The surface this binder covered was a helix flanked by the two ends of the target chain, a short strand near the N-terminus and the C-terminal tail. The target was an N-acetyltransferase domain-containing protein from Acidobacteriota. Every structure and binding effect described here was computed, and none was measured.

Target sequence: MNIRTDLRPEDRTLLEGLLRATGFFNPRELRVALEVIDESLARGKKSEYRFLILEDEGKLIGYACWGPITVTLTSADLYWMAVHPASQGKGLGRTLLETAEMWMAREGHTRVYLETSTRQQYASTRTFYLRCGYEIVAELPDFYEPGDGKAVFVKMLPRIH

Starting minibinder: GKKRKPAIVYVEDEDGELFEMIALFTEDGVELLSEPRPVPEEQIEKVKKMAKNVPEDYLEKLKAVGKKLKEKGLSDFVPIAIFLYNQ

This is the structural model for those sequences.
């Protein structure tokens, strides 16, 4: 198993395939995720998006994308995280998330925020983050459309001195 | 909790240059999950301070990393510090 921090041009097609394979992203969400990847490839080191690429036997099987929240002193957003369905149920999602949190803490972040839909379809995703030590700190009813709100999660990160 | 703990392992080459690697500590030892990459310039002083203040209970972890480096053909690197991510 390998984790790398560099995003490569050949990852573009593999990440699209990964995101589609999960079945969790509607066309708009997929388009936004791919636009972020494309911007990051185009801007290179000037991009504020950070990536972790999870590989097994040379095959891309997961990723996380995060970045600093520009109007805050030490907060970060986890924008996207996915593990290939064939690799799920092996604790790799938690390993990838905690590695991203470690990297955020190394960069000086003290808090991680993330957001999920409140629809029943995302109940397992919300449970996953709760089990990983996140807390719900806000709910915005009907944020996406009537009956589909947004839950905001936070986790405090350990300080590094 | 789970027994898997991610970490940043800091290593020094024969010329004294500092590198970092992503690692995963388990009950069975350590797995090195990345290639060595240079420590960013603004982190070098912090890494040197960590290396001077290694907790005594980290010495076995450093030895395990050293063995793993040799197994991977990276014996020119010496492990000098660990940032262990705890929950």
């Amino acid at each position: 198993m390998n984790i790398r921090t560099d995003l490569r041009p050949e990852d573009r097609t593999l990440l699209e395939g990964l995101l589609r394979a999960t079945g969790f992203f509607n066309p708009r969400e997929l388009r936004v995720a791919l636009e972020v990847i494309d911007e990051s490839l185009a801007r290179g080191k000037k991009s504020e998006y950070r990536f972790l690429i999870l590989e097994d036997e040379g095959k891309l099987i997961g990723y996380a994308c995060w970045g600093p929240i520009t109007v805050t002193l030490t907060s970060a957003d986890l924008y996207w995280m996915a593990v290939h369905p064939a690799s799920q149920g092996k604790g790799l999602g938690r390993t990838l998330l905690e590695t991203a949190e470690m990297w955020m803490a190394r960069e000086g972040h003290t808090r991680v925020y993330l957001e999920t839909s409140t629809r029943q379809q995302y109940a397992s995703t919300r449970t996953f983050y709760l089990r990983c030590g996140y807390e719900i700190v806000a709910e915005l009813p009907d944020f996406y459309e009537p009956g589909d709100g947004k839950a905001v999660f936070v986790k405090m990160l350990p300080r590094i001195h | 909790g789970k027994k898997r703990k991610p970490a940043i392992v800091y290593v020094e080459d024969e010329d004294g240059e500092l590198f970092e690697m992503i690692a995963l500590f388990t009950e069975d030892g350590v797995e090195l999950l990345s290639e060595p990459r240079p420590v960013p310039e603004e982190q070098i002083e912090k890494v040197k301070k960590m290396a001077k203040n290694v907790p005594e209970d980290y010495l076995e972890k450093l030895k395990a990393v050293g063995k793993k480096l040799k197994e991977k053909g990276l014996s020119d690197f010496v492990p000098i510090a660990i940032f262990l991510y705890n929950q």

The binder laid its sheet across the helix, with I8, I22, F83 and Y85 against a largely hydrophobic patch that included the target's M102, W103 and I160. Binder E20 formed a salt bridge with target R106. Each variant was made from the parent, meaning the best design so far, and all edits refer to binder positions.

The first variant was P6→L/N86→D. P6, in the first strand, rested on the target's E98, T99 and M102, while loop residue N86 had no steady contact. Predicted binding was improved, and this became the parent. L6 kept E98 and T99, and D86 grazed target P158. Binder R4 gained bonds to target T95 and E98, as did binder Y10 to R106. Leucine may suit a strand better than proline, though neither edit was tested alone.

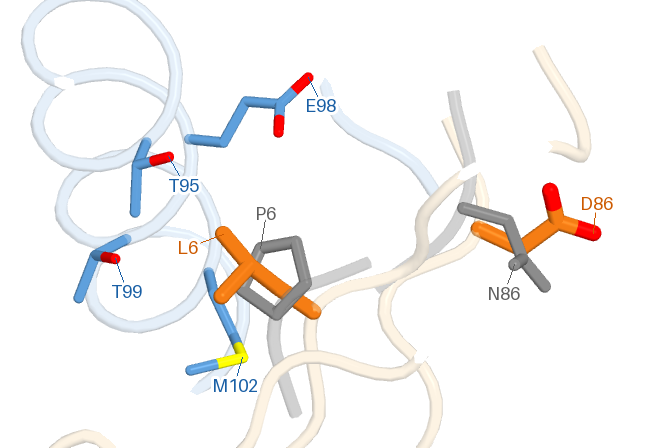
P6→L/N86→D near target T95, E98, T99 and M102, with old side chains gray, new ones orange and target residues blue. In every panel, a dashed line is a polar contact in that particular model; the description keeps to bonds found in a majority of the models.

In R4→I/I22→E/L33→I/F83→L, loop residue R4 had held target T95 and E98, and I22, in the second strand, had lain on I3, T99, M102 and W103. L33 had touched target M1 and I3, and F83 had touched I160. Predicted affinity fell sharply. Positions 33 and 83 kept their contacts, but I4 made none that lasted, and E22 retained only T99 and a hydrogen bond to W103. Losing a salt bridge and placing a charge in a greasy patch were both plausible costs.

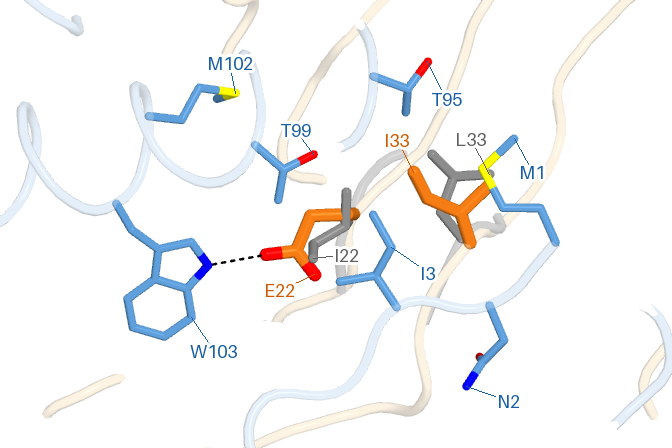
I22→E/L33→I beside target M1, I3, T99, M102 and W103.

L84→I altered a fourth-strand residue with no steady target contact. Predicted binding was essentially unchanged, and the parent stayed. Isoleucine made no lasting contact either.

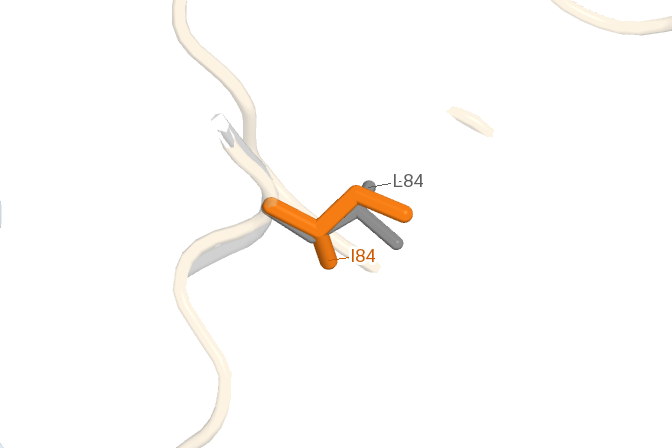
L84→I, with no target residue near enough to draw.

A7→V/L33→T paired a strand residue that brushed target M102 with a loop residue that lay on M1 and hydrogen-bonded to I3, backbone to backbone. This variant was much less likely to bind, by the model. T33 kept M1 but lost the backbone bond, while V7 still only brushed M102. The grip on the target's N-terminal strand may have loosened.

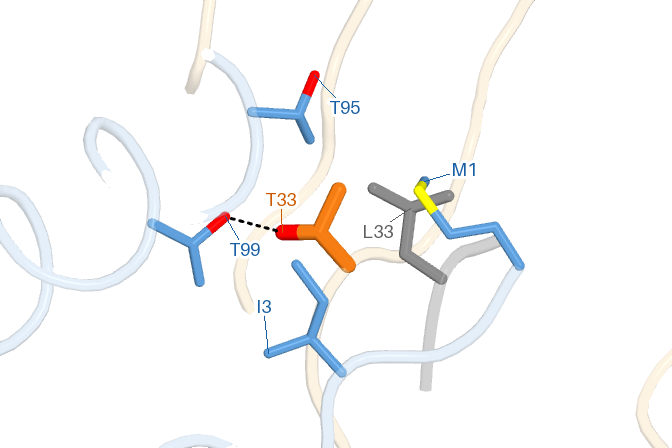
L33→T near target M1, I3, T95 and T99.

Next came E35→K/Y58→R/F83→Q/L84→I. Loop residue E35 had grazed target N2 and F83 had rested on I160, while Y58, in the second helix, and L84 had no steady partners. The set was computed to be favorable, and all four edits were carried forward. K35 made a backbone hydrogen bond to N2. The other three converged on the target's last residue, H161: R58 and I84 bonded to its backbone, and Q83 lay against it and I160. Securing the tail probably helped, although no single edit could be credited.

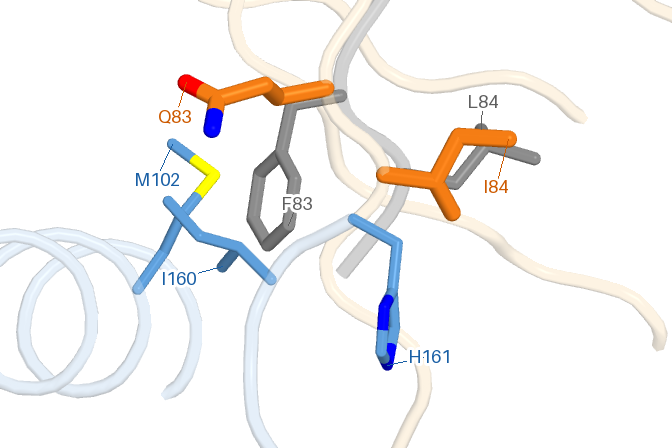
F83→Q/L84→I beside target M102, I160 and H161.

I8→S/K35→H replaced the first-strand isoleucine that sat on target M102, W103 and R106, along with the lysine bonded to N2. Predicted binding was reduced. H35 preserved the backbone bond, but S8 offered only a hydrogen bond to R106. A small polar side chain likely left the hydrophobic patch poorly covered.

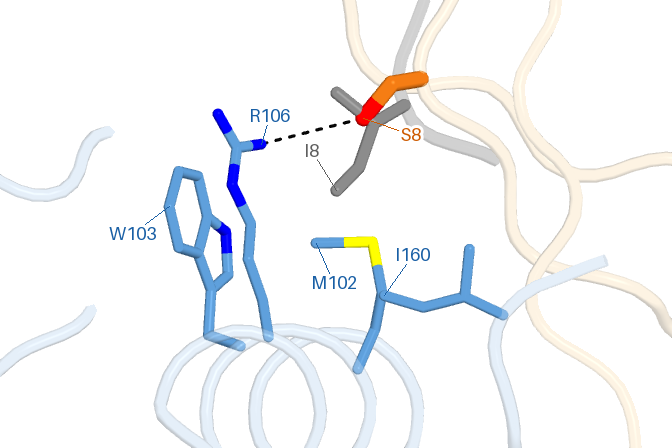
I8→S facing target M102, W103, R106 and I160.

I8→V took a single carbon from that same isoleucine. The edit was predicted to impair binding. Valine still met target M102 and W103 but no longer reached R106, suggesting that this position needed length as well as hydrophobicity.

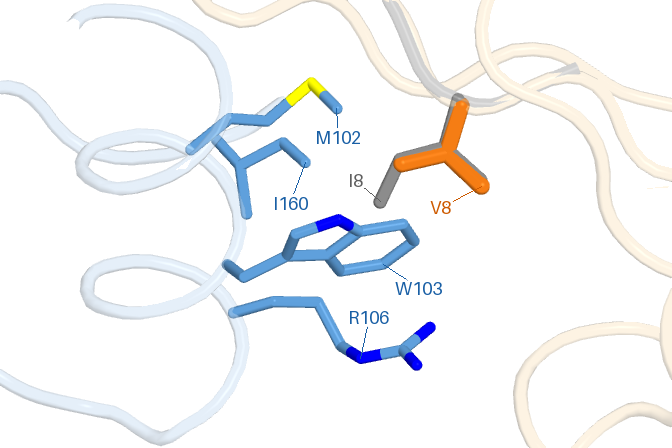
I8→V among target M102, W103, R106 and I160.

A7→M/I22→W/Q43→E/Y85→I touched the marginal A7, the central I22, and Q43, which leaned on target R106 from the first helix. Y85, in the fourth strand, had hydrogen-bonded to target E101 and contacted M102, P158 and I160. Predicted affinity fell. I85 lost E101, and M7 and E43 had no steady contacts. W22 added target T5, but binder I8 and E20 both came off W103, perhaps crowded by the large ring.

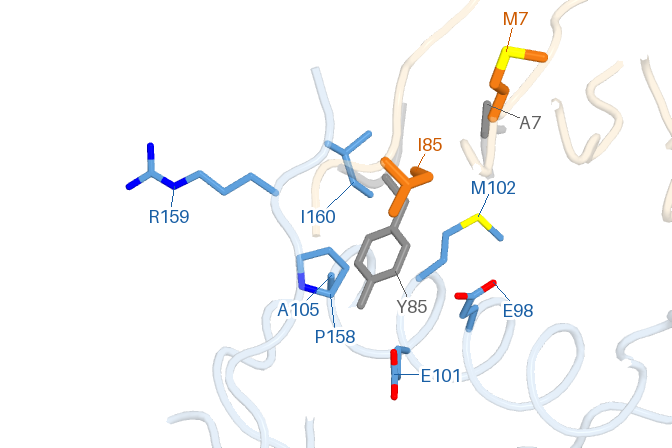
Y85→I/A7→M near target E101, M102, P158 and I160.

R4→K/A7→K put lysines in place of the arginine bonded to target T95 and E98 and the alanine beside M102. The pair was computed to be strongly unfavorable. K7 only skimmed M102, and K4 held nothing steadily despite keeping the charge. Arginine's reach and multiple hydrogen-bond donors may have mattered, although the charge added at position 7 could also have contributed.

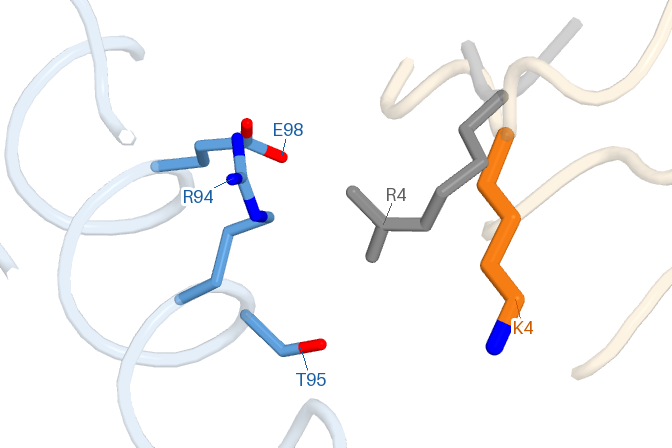
R4→K near target R94, T95 and E98.

In Y10→M/L32→D/S34→Q/Q87→L, strand residue Y10 had hydrogen-bonded to target R106, and the terminal Q87 to E98. L32 and S34 had only skirted the target's N-terminus. Predicted binding was greatly reduced. The model could not place this binder reliably, so there were no new contacts to explain the result.

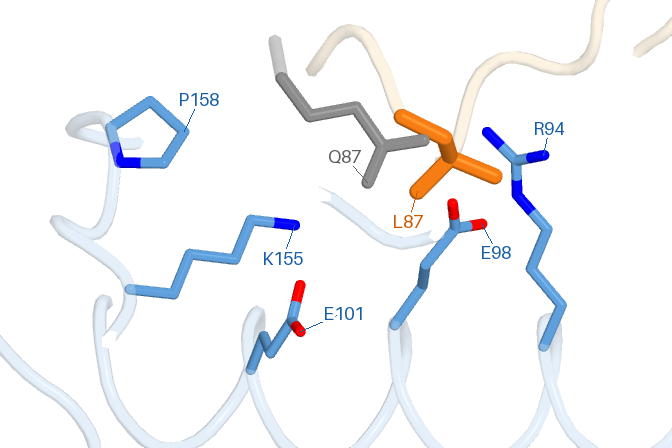
Q87→L, laid onto the parent's pose, near target R94, E98, E101 and P158.

Q43→E was then made alone, on the glutamine resting against target R106. Predicted affinity held about level, and the edit was not kept. Glutamate lay on R106 in turn but formed no salt bridge, so the opposite charge apparently added little.

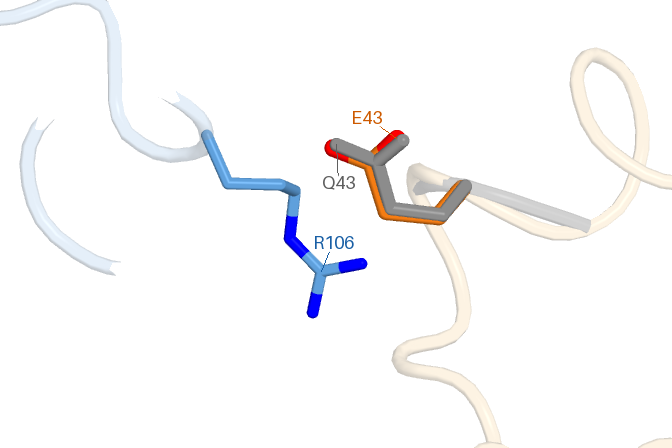
Q43→E next to target R106.

Q87→L, also alone, replaced the glutamine that lay on target E98 and hydrogen-bonded to it. This variant was more likely to bind, by the model, and became the parent. Leucine gave up the bond but stayed against E98, while binder R58, I84 and D86 all gained contacts with target H161. The benefit may have come indirectly, through a better-seated tail. The earlier loss with this edit therefore probably arose from its companions.

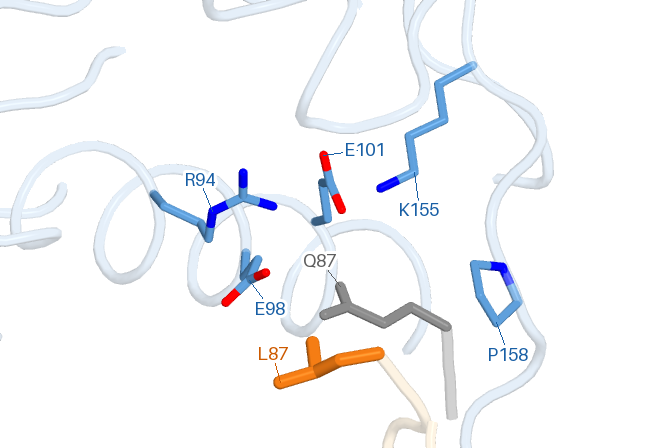
Q87→L beside target R94, E98, E101 and P158.

R4→T/I22→F exchanged the arginine paired with target E98 and the isoleucine now lying on M102 and W103. Together they were predicted to impair binding. T4 had no steady partner. F22 spread over target I3, T5, T99 and M102 but left W103, as did binder I8, E20 and R37. Either the missing salt bridge or the bulky ring could have been responsible.

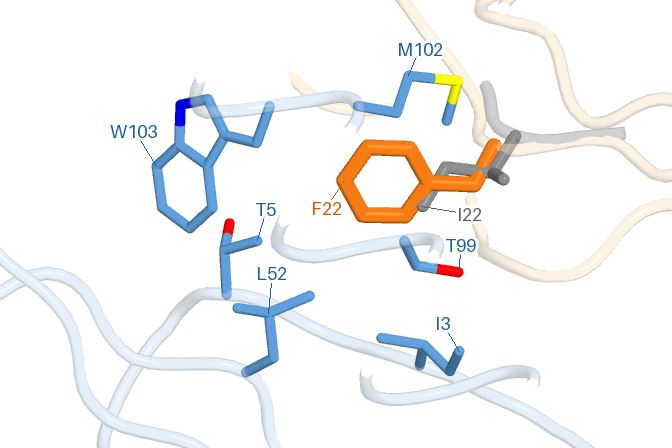
I22→F among target I3, T5, T99, M102 and W103.

Q83→V shortened the fourth-strand residue lying along target I160 and H161. Predicted affinity fell steeply. Valine lost H161 and only grazed I160, and binder I8 lost I160 too. A short, branched side chain seemed unable to span the gap to the tail.

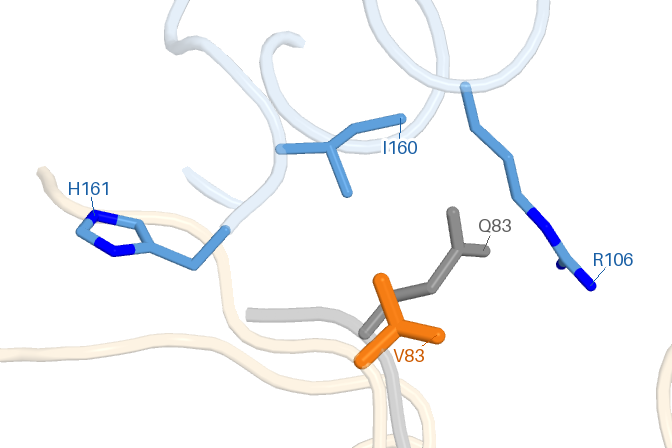
Q83→V near target R106, I160 and H161.

Y85→Q/L87→P replaced the tyrosine that bonded to target E101 and covered M102, A105 and P158, and the leucine on E98. The combination was computed to be highly unfavorable. Q85 kept only M102 and P158, and P87 had no steady contact. Both edits uncovered part of the helix, which likely explained the loss.

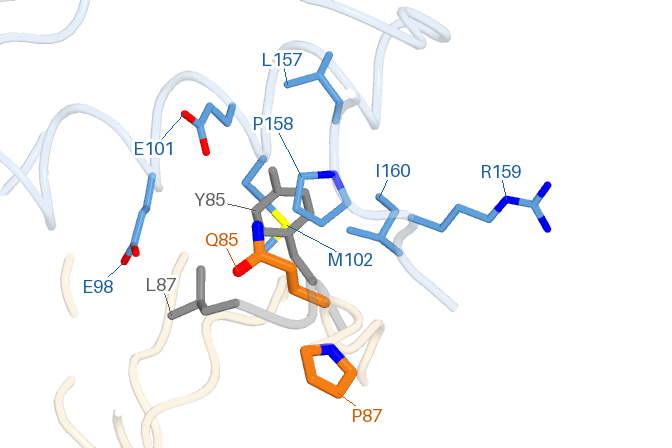
Y85→Q/L87→P near target E98, E101, M102 and P158.

The best design was thus the Q87→L variant, carrying P6→L/E35→K/Y58→R/F83→Q/L84→I/N86→D/Q87→L. Its interface was modelled with confidence, and it was far more likely to bind than the start, by the model.

Final sequence: GKKRKLAIVYVEDEDGELFEMIALFTEDGVELLSKPRPVPEEQIEKVKKMAKNVPEDRLEKLKAVGKKLKEKGLSDFVPIAIQIYDL

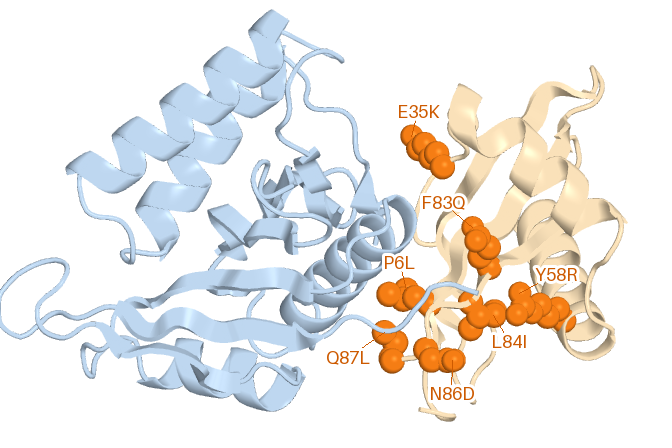
The final complex, with the target pale blue, the binder pale orange and side chains that differ from the start as orange spheres.

The predictions favored a hydrophobic center, with isoleucines at binder positions 8 and 22 over target M102 and W103. Around it, the best design used R4 to pair with target E98, leucines at 6 and 87 to rest on that residue, Y85 to bond with E101, and Y10 and E20 to hold R106. They also favored securing both ends of the target, through backbone bonds from binder 33 and 35 at the N-terminus, and through R58, Q83, I84 and D86 around H161.

The clearest things to avoid were shorter side chains at binder positions 8 and 83, each tested alone. Charged or aromatic residues at 22, threonine at 33, and replacements for R4, A7 or Y85 were also disfavored in the predictions, though only in combination with other edits.